Q: The target is a bacterial TIGR00300 family protein: MVGHQGVRVVPAQRATSGTDVFQLLNTNISAERPKGVLIREIARELEEARKSSGKILIVAGASVVHTGAAEYLVEMINGGYVDLIISGNALAVYDIENALFGTALGLNLERDGLSESGHENHLRAINVVRAAGGIARAVEAGTLTRGIMHACVKQKVDLLLTGSIRDDGPLPEVVTDSMEAQRLIREKIEDVRLALLMGTMFHSIAVANLLPGNVKTLAVDINPAVVAKLTDQQTFRALGLVTDIEPFMRELTECLKTLRKDAKISR

The starting binder is a nanobody, numbered sequentially along its chain: EVQLVESGGGQVETGGSLRLSCQASGSIFGIEFMAWFRQRPGKEREFVATIDYSSNSTTYGSSVKGRFTISRDNAKSTVYLQMNSLKPEDTAVYYCYAVTDEDGSWGQGTQVTVSS

Computed backbone of the complex, before any changes:
């Protein structure tokens, strides 16, 4: 029931069949197009970008884990649709907590009821990674065996974790100095052709302010005011989609599977 | 980190009214938007209303515009959802959501049931 609020697209640019769904000219959130059509077009853009020399960037918020969409992002990573992830401590810790203990901030994502020490698993996840000497070392040691962070290490996806001064005890990989974080973002986004900004305003704004105007950018958030703010900050190639993250990711990955099956059949 | 606690849910007859409250605590000075979402039985979570803390501008979902009003009381760090002219299709779990300069935070939700 999450409403598809739509996206306003400049008609002249859309007249070129199947080539560019990403347009920004006074982008507004609207209900002019069915969500499923837009997601299929985004899937085609992802497949095209995967085959090309440019990078696909995902900026992901903790909502990816909290909504139960982590498995779909893992599927995209394993499928070669992700070259760079920029995120923060919250996404990483919740992902690792879920991988180790089946909770996110103490909530049982797979079982009934709340854990008695709900906040404890969050802190335990941090301590496990610190004891291992980092996320990559936790994966190498066999301590961390699933999830987004695990998939990034296994598939050698470039990962930048940045924090804010409000984070208590971030993971060792988190870049806490804002000037260094900005420098690293600039360095890592140099060859990005397609960016998905999902479920985080803070990291999405930081990245969007630095992306070149020709980068195809999709902003996805359940709150239409957040989508509007991101697309107002972004350049002329931004597209906004108002939807909950889990159904978006689920439908997107199904579209990607269908594209892969159709390519195999027609060979 | 921001913690959100919703209250004010319950049962009400069609045409009735309820006021939901969401009290924020913790790192509240970083809040940029407060919002209400709902999840109806068997449906995806949907947007209800949001208030922009910088401008006090409000935005509403089409199904509730004209019937629901979002407002804030800064002294109490509380956001309200006034729900009037309630219909059975408004039956849902209502969630408070805070957008901050770091990440977003969800409340645990409060049940609203509208009987015919």
């Amino acid at each position: 029931m999450v409403g598809h609020q739509g996206v306003r697209v400049v008609p002249a640019q859309r007249a070129t069949s199947g080539t560019d769904v990403f347009q920004l000219l006074n982008t507004n959130i609207s209900a002019e197009r069915p969500k499923g059509v837009l997601i299929r077009e985004i899937a085609r853009e992802l497949e095209e970008a995967r085959k090309s020399s440019g990078k696909i960037l995902i900026v992901a918020g903790a909502s990816v884990v909290h909504t139960g969409a982590a498995e779909y992002l893992v599927e995209m990573i394993n499928g070669g649709y992700v070259d760079l992830i920029i995120s923060g401590n919250a996404l990483a810790v919740y992902d690792i907590e879920n991988a180790l203990f089946g909770t996110a901030l103490g909530l049982n994502l797979e079982r009934d009821g709340l854990s008695e020490s709900g906040h404890e698993n969050h802190l335990r996840a941090i301590n496990v990674v610190r004891a291992a000497g980092g996320i990559a070392r936790a994966v190498e040691a066999g301590t961390l065996t699933r999830g987004i962070m695990h998939a990034c290490v296994k598939q050698k996806v470039d990962l930048l974790l940045t924090g804010s001064i409000r984070d208590d005890g971030p993971l060792p990989e988190v870049v806490t100095d804002s000037m260094e974080a900005q420098r690293l973002i600039r360095e890592k986004i140099e060859d990005v052709r397609l960016a998905l900004l999902m479920g985080t305003m803070f990291h999405s704004i930081a990245v969007a302010n630095l992306l070149p105007g020709n980068v195809k950018t999709l902003a996805v958030d359940i709150n239409p005011a957040v989508v509007a703010k991101l697309t107002d900050q972004q350049t002329f190639r931004a597209l906004g989609l108002v939807t909950d993250i889990e159904p978006f990711m689920r439908e997107l990955t199904e579209c990607l599977k269908t594209l892969r099956k159709d390519a195999k059949i027609s060979r | 980190e921001v913690q959100l606690v919703e209250s004010g849910g319950g049962q009400v007859e069609t045409g009735g009214s309820l006021r939901l409250s969401c009290q924020a605590s913790g790192s509240i000075f970083g809040i940029e938007f407060m919002a209400w979402f709902r999840q109806r039985p068997g449906k995806e979570r949907e947007f209800v209303a949001t208030i922009d803390y910088s401008s006090n501008s409000t935005t509403y979902g089409s199904s509730v515009k004209g019937r629901f009003t979002i407002s804030r009381d800064n002294a109490k760090s509380t956001v309200y959802l006034q729900m009037n002219s309630l219909k059975p299709e408004d039956t849902a779990v209502y969630y408070c959501y805070a957008v901050t300069d770091e990440d977003g935070s969800w409340g645990q939700g409060t049940q609203v049931t509208v009987s015919s």

A: All structures and binding effects discussed here are computed rather than measured.

Q: How would you characterise the effect of the binder mutations E32L and G104T on binding?

A: Favourable: predicted binding improves. In CDR1, E32 lies against target M201 and forms a salt bridge with target K229. Leucine keeps the M201 contact, plausibly a better match for a nonpolar side chain, while binder D52 takes over the bridge. In CDR3, T104 grazes target S63 and G199, where glycine has no steady contact, and binder D103 gains contact with target A90. Neither mutation can be credited alone, and both enter the running best.

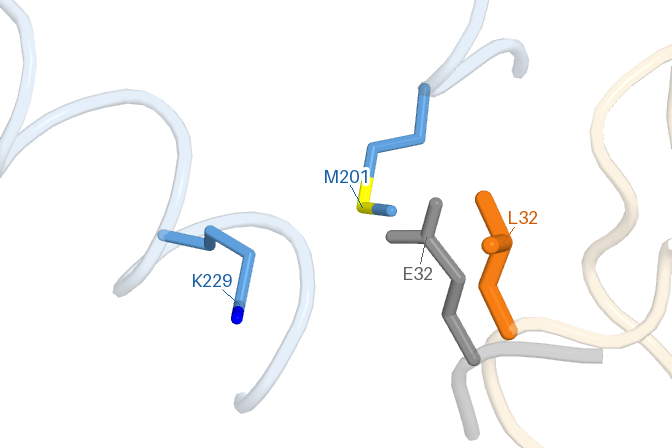
E32L is shown with the old side chain in gray, the new one in orange, and target M201 and K229 in blue. Each close-up shows one of several predicted models, with close polar atoms joined by dashes; the text goes by what most predictions agree on, which may be fewer bonds.

Q: Relative to the running best, would Y97K, V99A and D101S be expected to raise or lower binding?

A: Lower it sharply, most likely. These CDR3 residues all touch the target: Y97 meets its I222, V99 its V226, and D101 its S164, R166 and F202. The candidate has no reliable modelled pose. Losing nonpolar packing or the salt bridge to R166 could be responsible, but the effects cannot be separated.

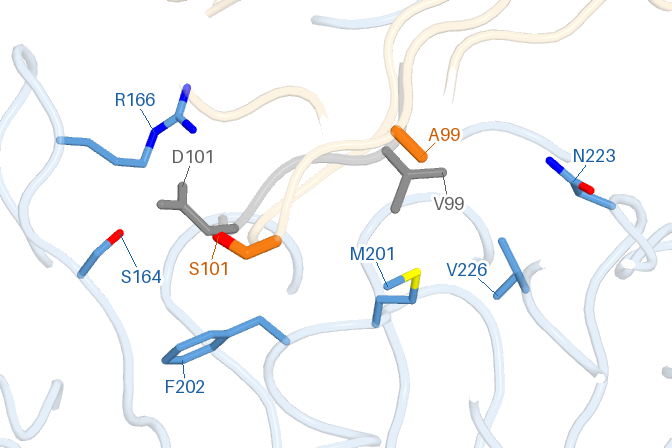
D101S and V99A are shown with target S164, R166, M201, F202, N223 and V226.

Q: If G30Q, S54R and Y97F were made, would you call the result a stronger or weaker binder?

A: Much weaker, by prediction. Binder G30 in CDR1 skims target R166, S54 in CDR2 skims target K229, and Y97 rests on target I222. The candidate cannot be placed with confidence. An arginine near K229 might be repelled, though the other mutations may also matter.

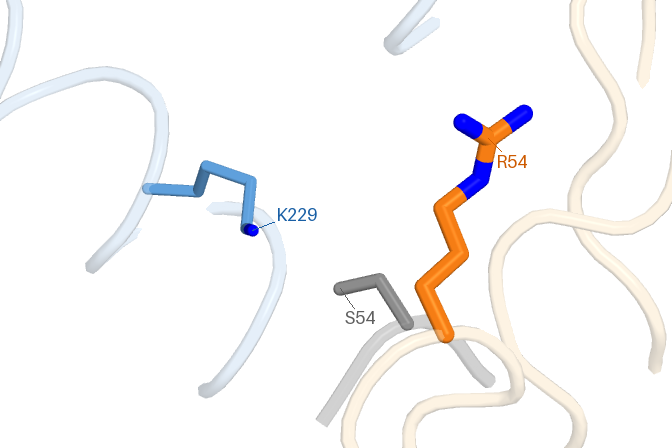
S54R is overlaid on the earlier design's pose beside target K229.

Q: I'm deciding whether to order the T50L candidate. Does it bind better or worse than the running best?

A: Far worse; predicted binding drops steeply. T50 in CDR2 fits against target N223 and hydrogen-bonds to it. Leucine is larger and has no hydroxyl to offer that amide, which may explain why no convincing pose emerges.

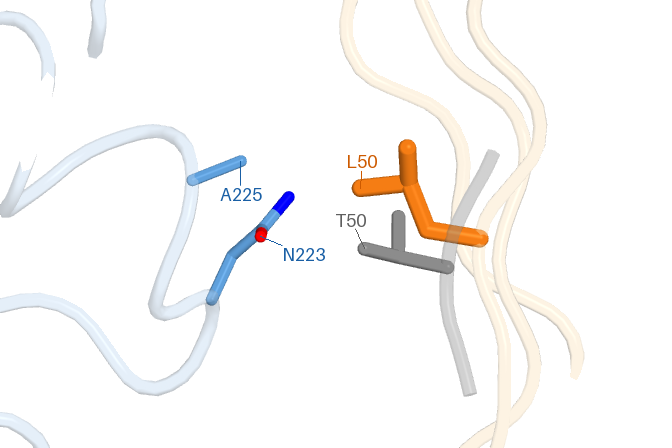
T50L is shown with target N223 and A225.

Q: Rate T50S as positive, negative or null for affinity.

A: Strongly negative, in the predictions. Serine keeps a hydroxyl, yet loses the hydrogen bond and only brushes target N223 and A225. New hydrogen bonds from binder E1 to target H122 and binder Y97 to target D221 do not compensate. Together with T50L, this suggests the site needs both threonine's hydroxyl and its methyl group, which may hold the hydroxyl in position.

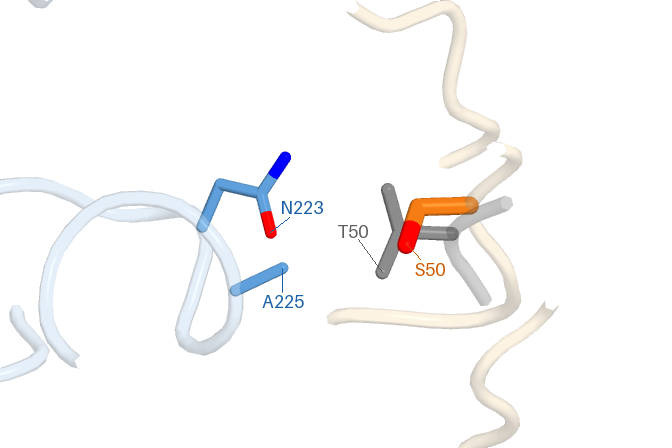
T50S is shown beside target N223 and A225.

Q: Does D101W turn this into a better or a worse binder?

A: A far worse one, as modelled. Binder D101 forms a salt bridge with target R166, a backbone hydrogen bond with target S164 and a contact with target F202. With tryptophan, the pose is uncertain. The lost negative charge is a likely cause, and bulk may add to it.

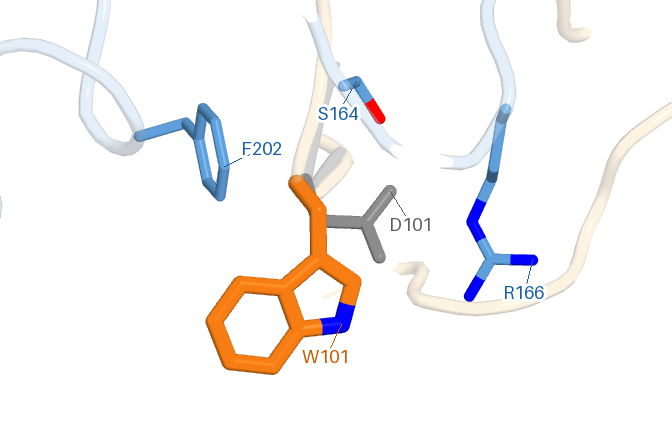
D101W is overlaid on the earlier design's pose with target S164, R166 and F202.

Q: Characterise the effect of D52R with T100V on binding.

A: Very unfavourable: computed binding suffers badly. D52 in CDR2 pairs with target K229, while T100 in CDR3 only grazes target F202. The candidate has no dependable pose. Replacing an attraction with a repulsion at K229 is the likelier cause, although T100V is not ruled out.

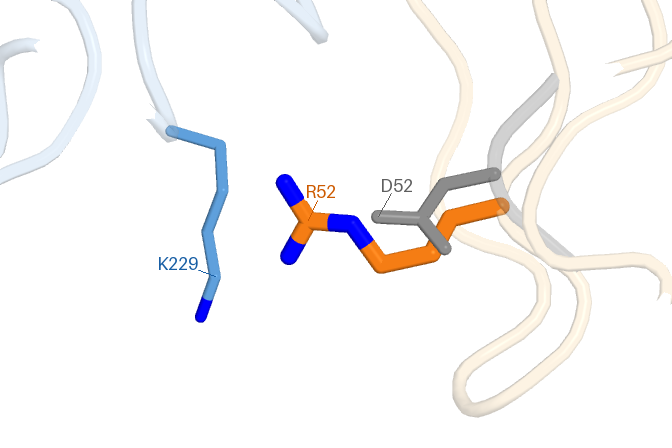
D52R is shown with target K229.

Q: Would D103G be expected to raise or lower binding relative to the running best?

A: Lower it greatly, according to the predictions. D103 in CDR3 nestles against target G61, A62 and A90 and hydrogen-bonds to the A62 backbone. With glycine, no clear binding arrangement appears. Removing the side chain presumably costs those contacts and may also loosen the loop.

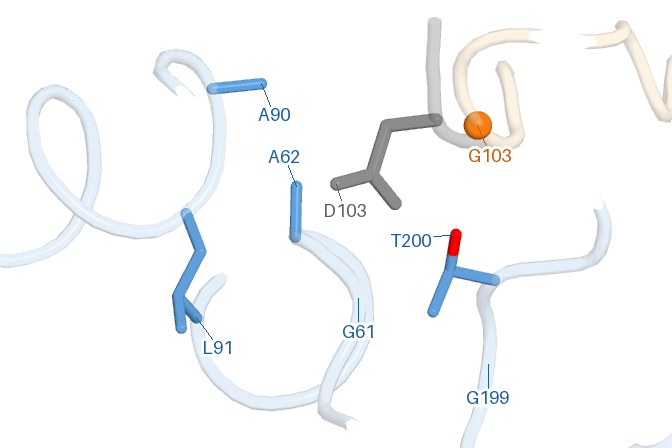
D103G is shown with target G61, A62, A90, L91, G199 and T200.

Q: Would F33P give a stronger or weaker binder?

A: A much weaker one is predicted. F33 in CDR1 spreads its ring across target M201, A225, V226 and K229. Proline covers much less surface and constrains the backbone, and either change could explain the lack of a trustworthy pose.

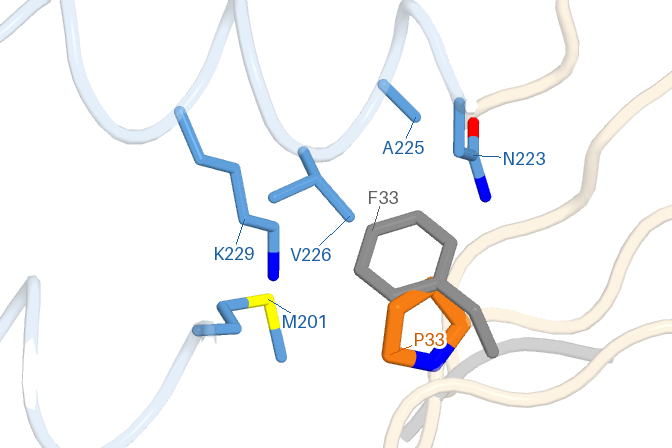
F33P is shown with target M201, N223, A225, V226 and K229.

Q: Suppose I order the candidate with D52K and T100Y. Does it bind better or worse?

A: Far worse, as computed. Binder D52's salt bridge partner, target K229, would again face a positive charge, and a bulky ring replaces T100 near target F202. No pose is convincing. The parallel with D52R points to charge reversal, but both candidates also alter position 100.

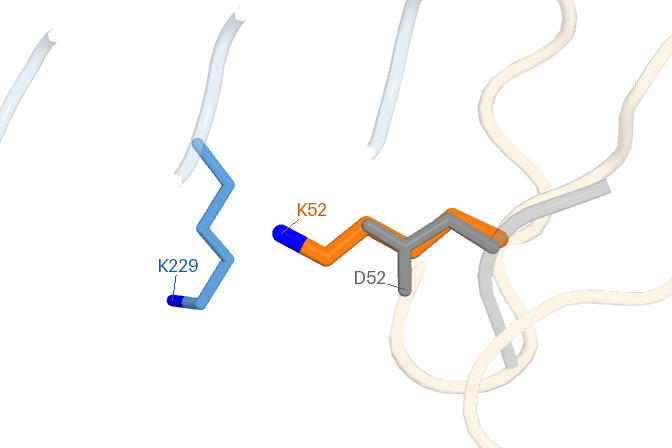
D52K is shown beside target K229.

Q: Is D101L positive, negative or null for affinity?

A: It is predicted to be strongly negative. Leucine might suit target F202, but it cannot replace aspartate's salt bridge to target R166, and its placement is unresolved. Since leucine is much nearer aspartate's size than tryptophan is, lost charge looks like the shared problem.

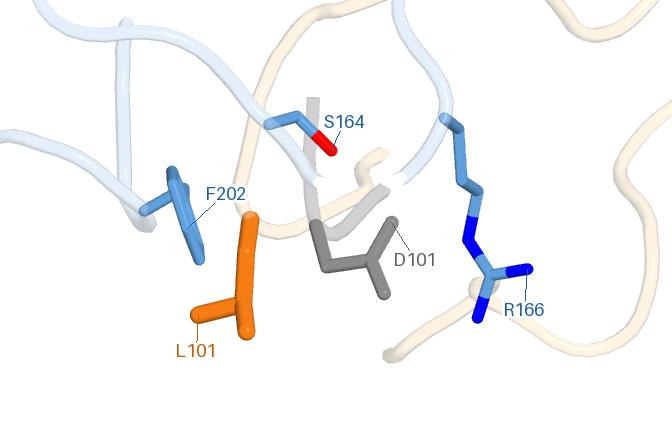
D101L is overlaid on the earlier design's pose with target S164, R166 and F202.

Q: Do G30A, Y97S and T104N together make a better or a worse binder?

A: A better binder, by prediction. A30 loses glycine's faint contact with target R166, S97 gives up tyrosine's packing against target I222, and N104 lightly touches target S63, H66 and D221 instead of S63 and G199.

The pose also shifts. Binder D101 gains a backbone-to-backbone hydrogen bond with target F202, and binder E102 moves clear of the like charge on target D167, although binder D103 loses its bond to target A62 and its contact with target A90. The gain may come from this repositioning, with no single mutation identifiable as the cause. This candidate becomes the running best.

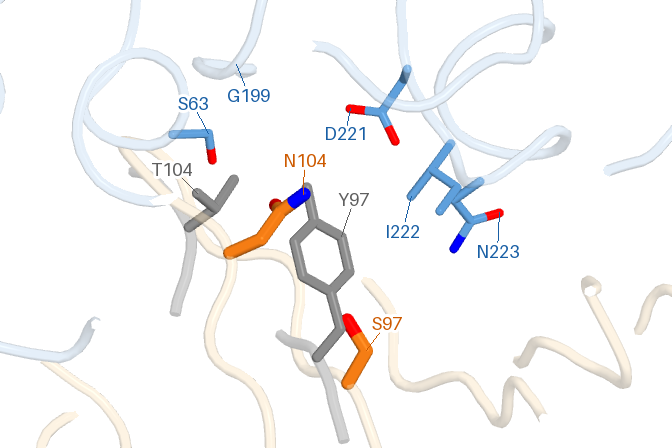
T104N and Y97S are shown with target S63, G199, D221, I222 and N223.

Q: How would you characterise the effect of N104T?

A: Favourable: modelled binding improves. Asparagine brushes target S63, H66 and D221, whereas threonine brushes only S63, so these contacts do not explain the gain. The reversal does suggest that the previous improvement comes from G30A, Y97S or both. The running best keeps those two and returns to T104.

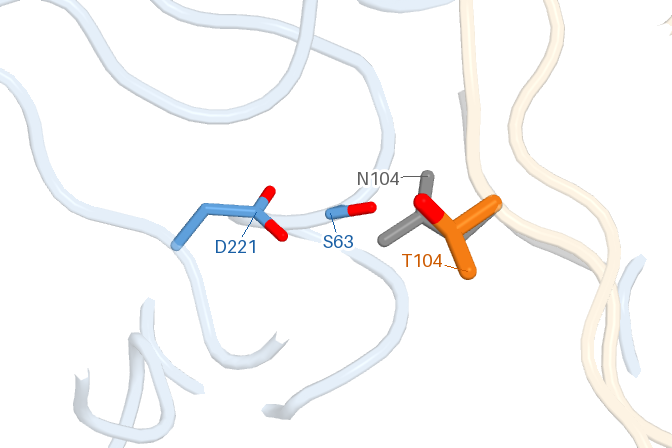
N104T is shown with target S63 and D221.

Q: Relative to that running best, would A30W raise or lower binding?

A: It is expected to lower it greatly. In this design, binder A30 sits against target R166. Tryptophan yields no reliable pose, perhaps because its large ring crowds the arginine that binder D101 pairs with.

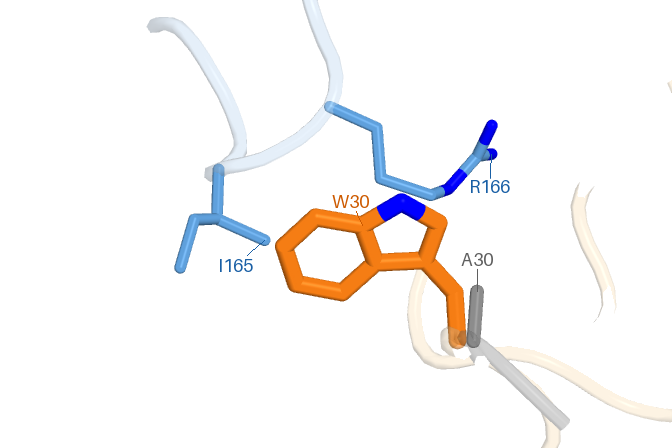
A30W is overlaid on the earlier design's pose with target I165 and R166.

Q: With A30V, D101F and D103L, would you call the result stronger or weaker?

A: Weaker, as predicted. V30 loses alanine's contact with target R166. F101 keeps the running best's backbone hydrogen bonds to target M201 and F202 and lies against target F202 and I205, but forfeits the R166 salt bridge. D103 in the running best hydrogen-bonds to target S63 and H66, whereas L103 merely skims target A62, A90 and Y94. The added nonpolar contact apparently fails to repay these losses, though no mutation is isolated.

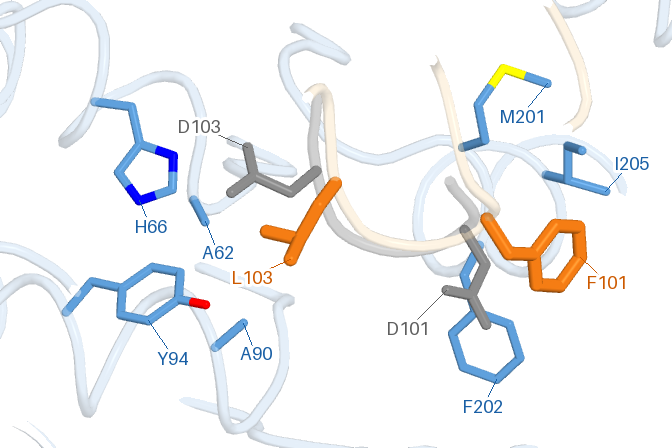
D101F and D103L are shown with target A62, H66, A90, Y94, M201, F202 and I205.

Q: Which design is best overall?

A: The one carrying G30A, E32L, Y97S and G104T, predicted to bind far better than the start and with a confidently modelled interface: EVQLVESGGGQVETGGSLRLSCQASGSIFAILFMAWFRQRPGKEREFVATIDYSSNSTTYGSSVKGRFTISRDNAKSTVYLQMNSLKPEDTAVYYCSAVTDEDTSWGQGTQVTVSS

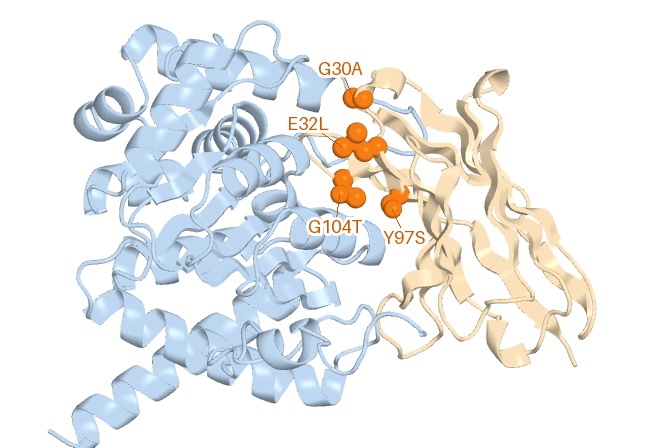
The final complex shows the target in pale blue, the binder in pale orange, and side chains that differ from the start as orange spheres.

Q: What does this target want from a binder?

A: The predictions favour nonpolar packing combined with specific polar partners. Binder L32 covers target M201, F33 covers target A225, V226 and K229, and V99 also meets V226. In the binder's framework, aromatic F37, F47 and W106 lie along target I222 to P224, and R45 pairs with target D244.

They also favour threonine at binder position 50 for target N223, aspartate at 101 for target R166, and aspartate at 103 for target A62, S63 and H66. Binder E102 adds a hydrogen bond to target S164, though it is again near target D167. Small residues suit binder positions 30 and 97 in combination, and threonine is preferred to asparagine at 104.

The changes to avoid in the binder are a bulky ring at 30, proline at 33, leucine or serine at 50, hydrophobic replacements at 101 and loss of the side chain at 103. Positive charge near target K229 also looks unfavourable, although that inference rests on combined mutations.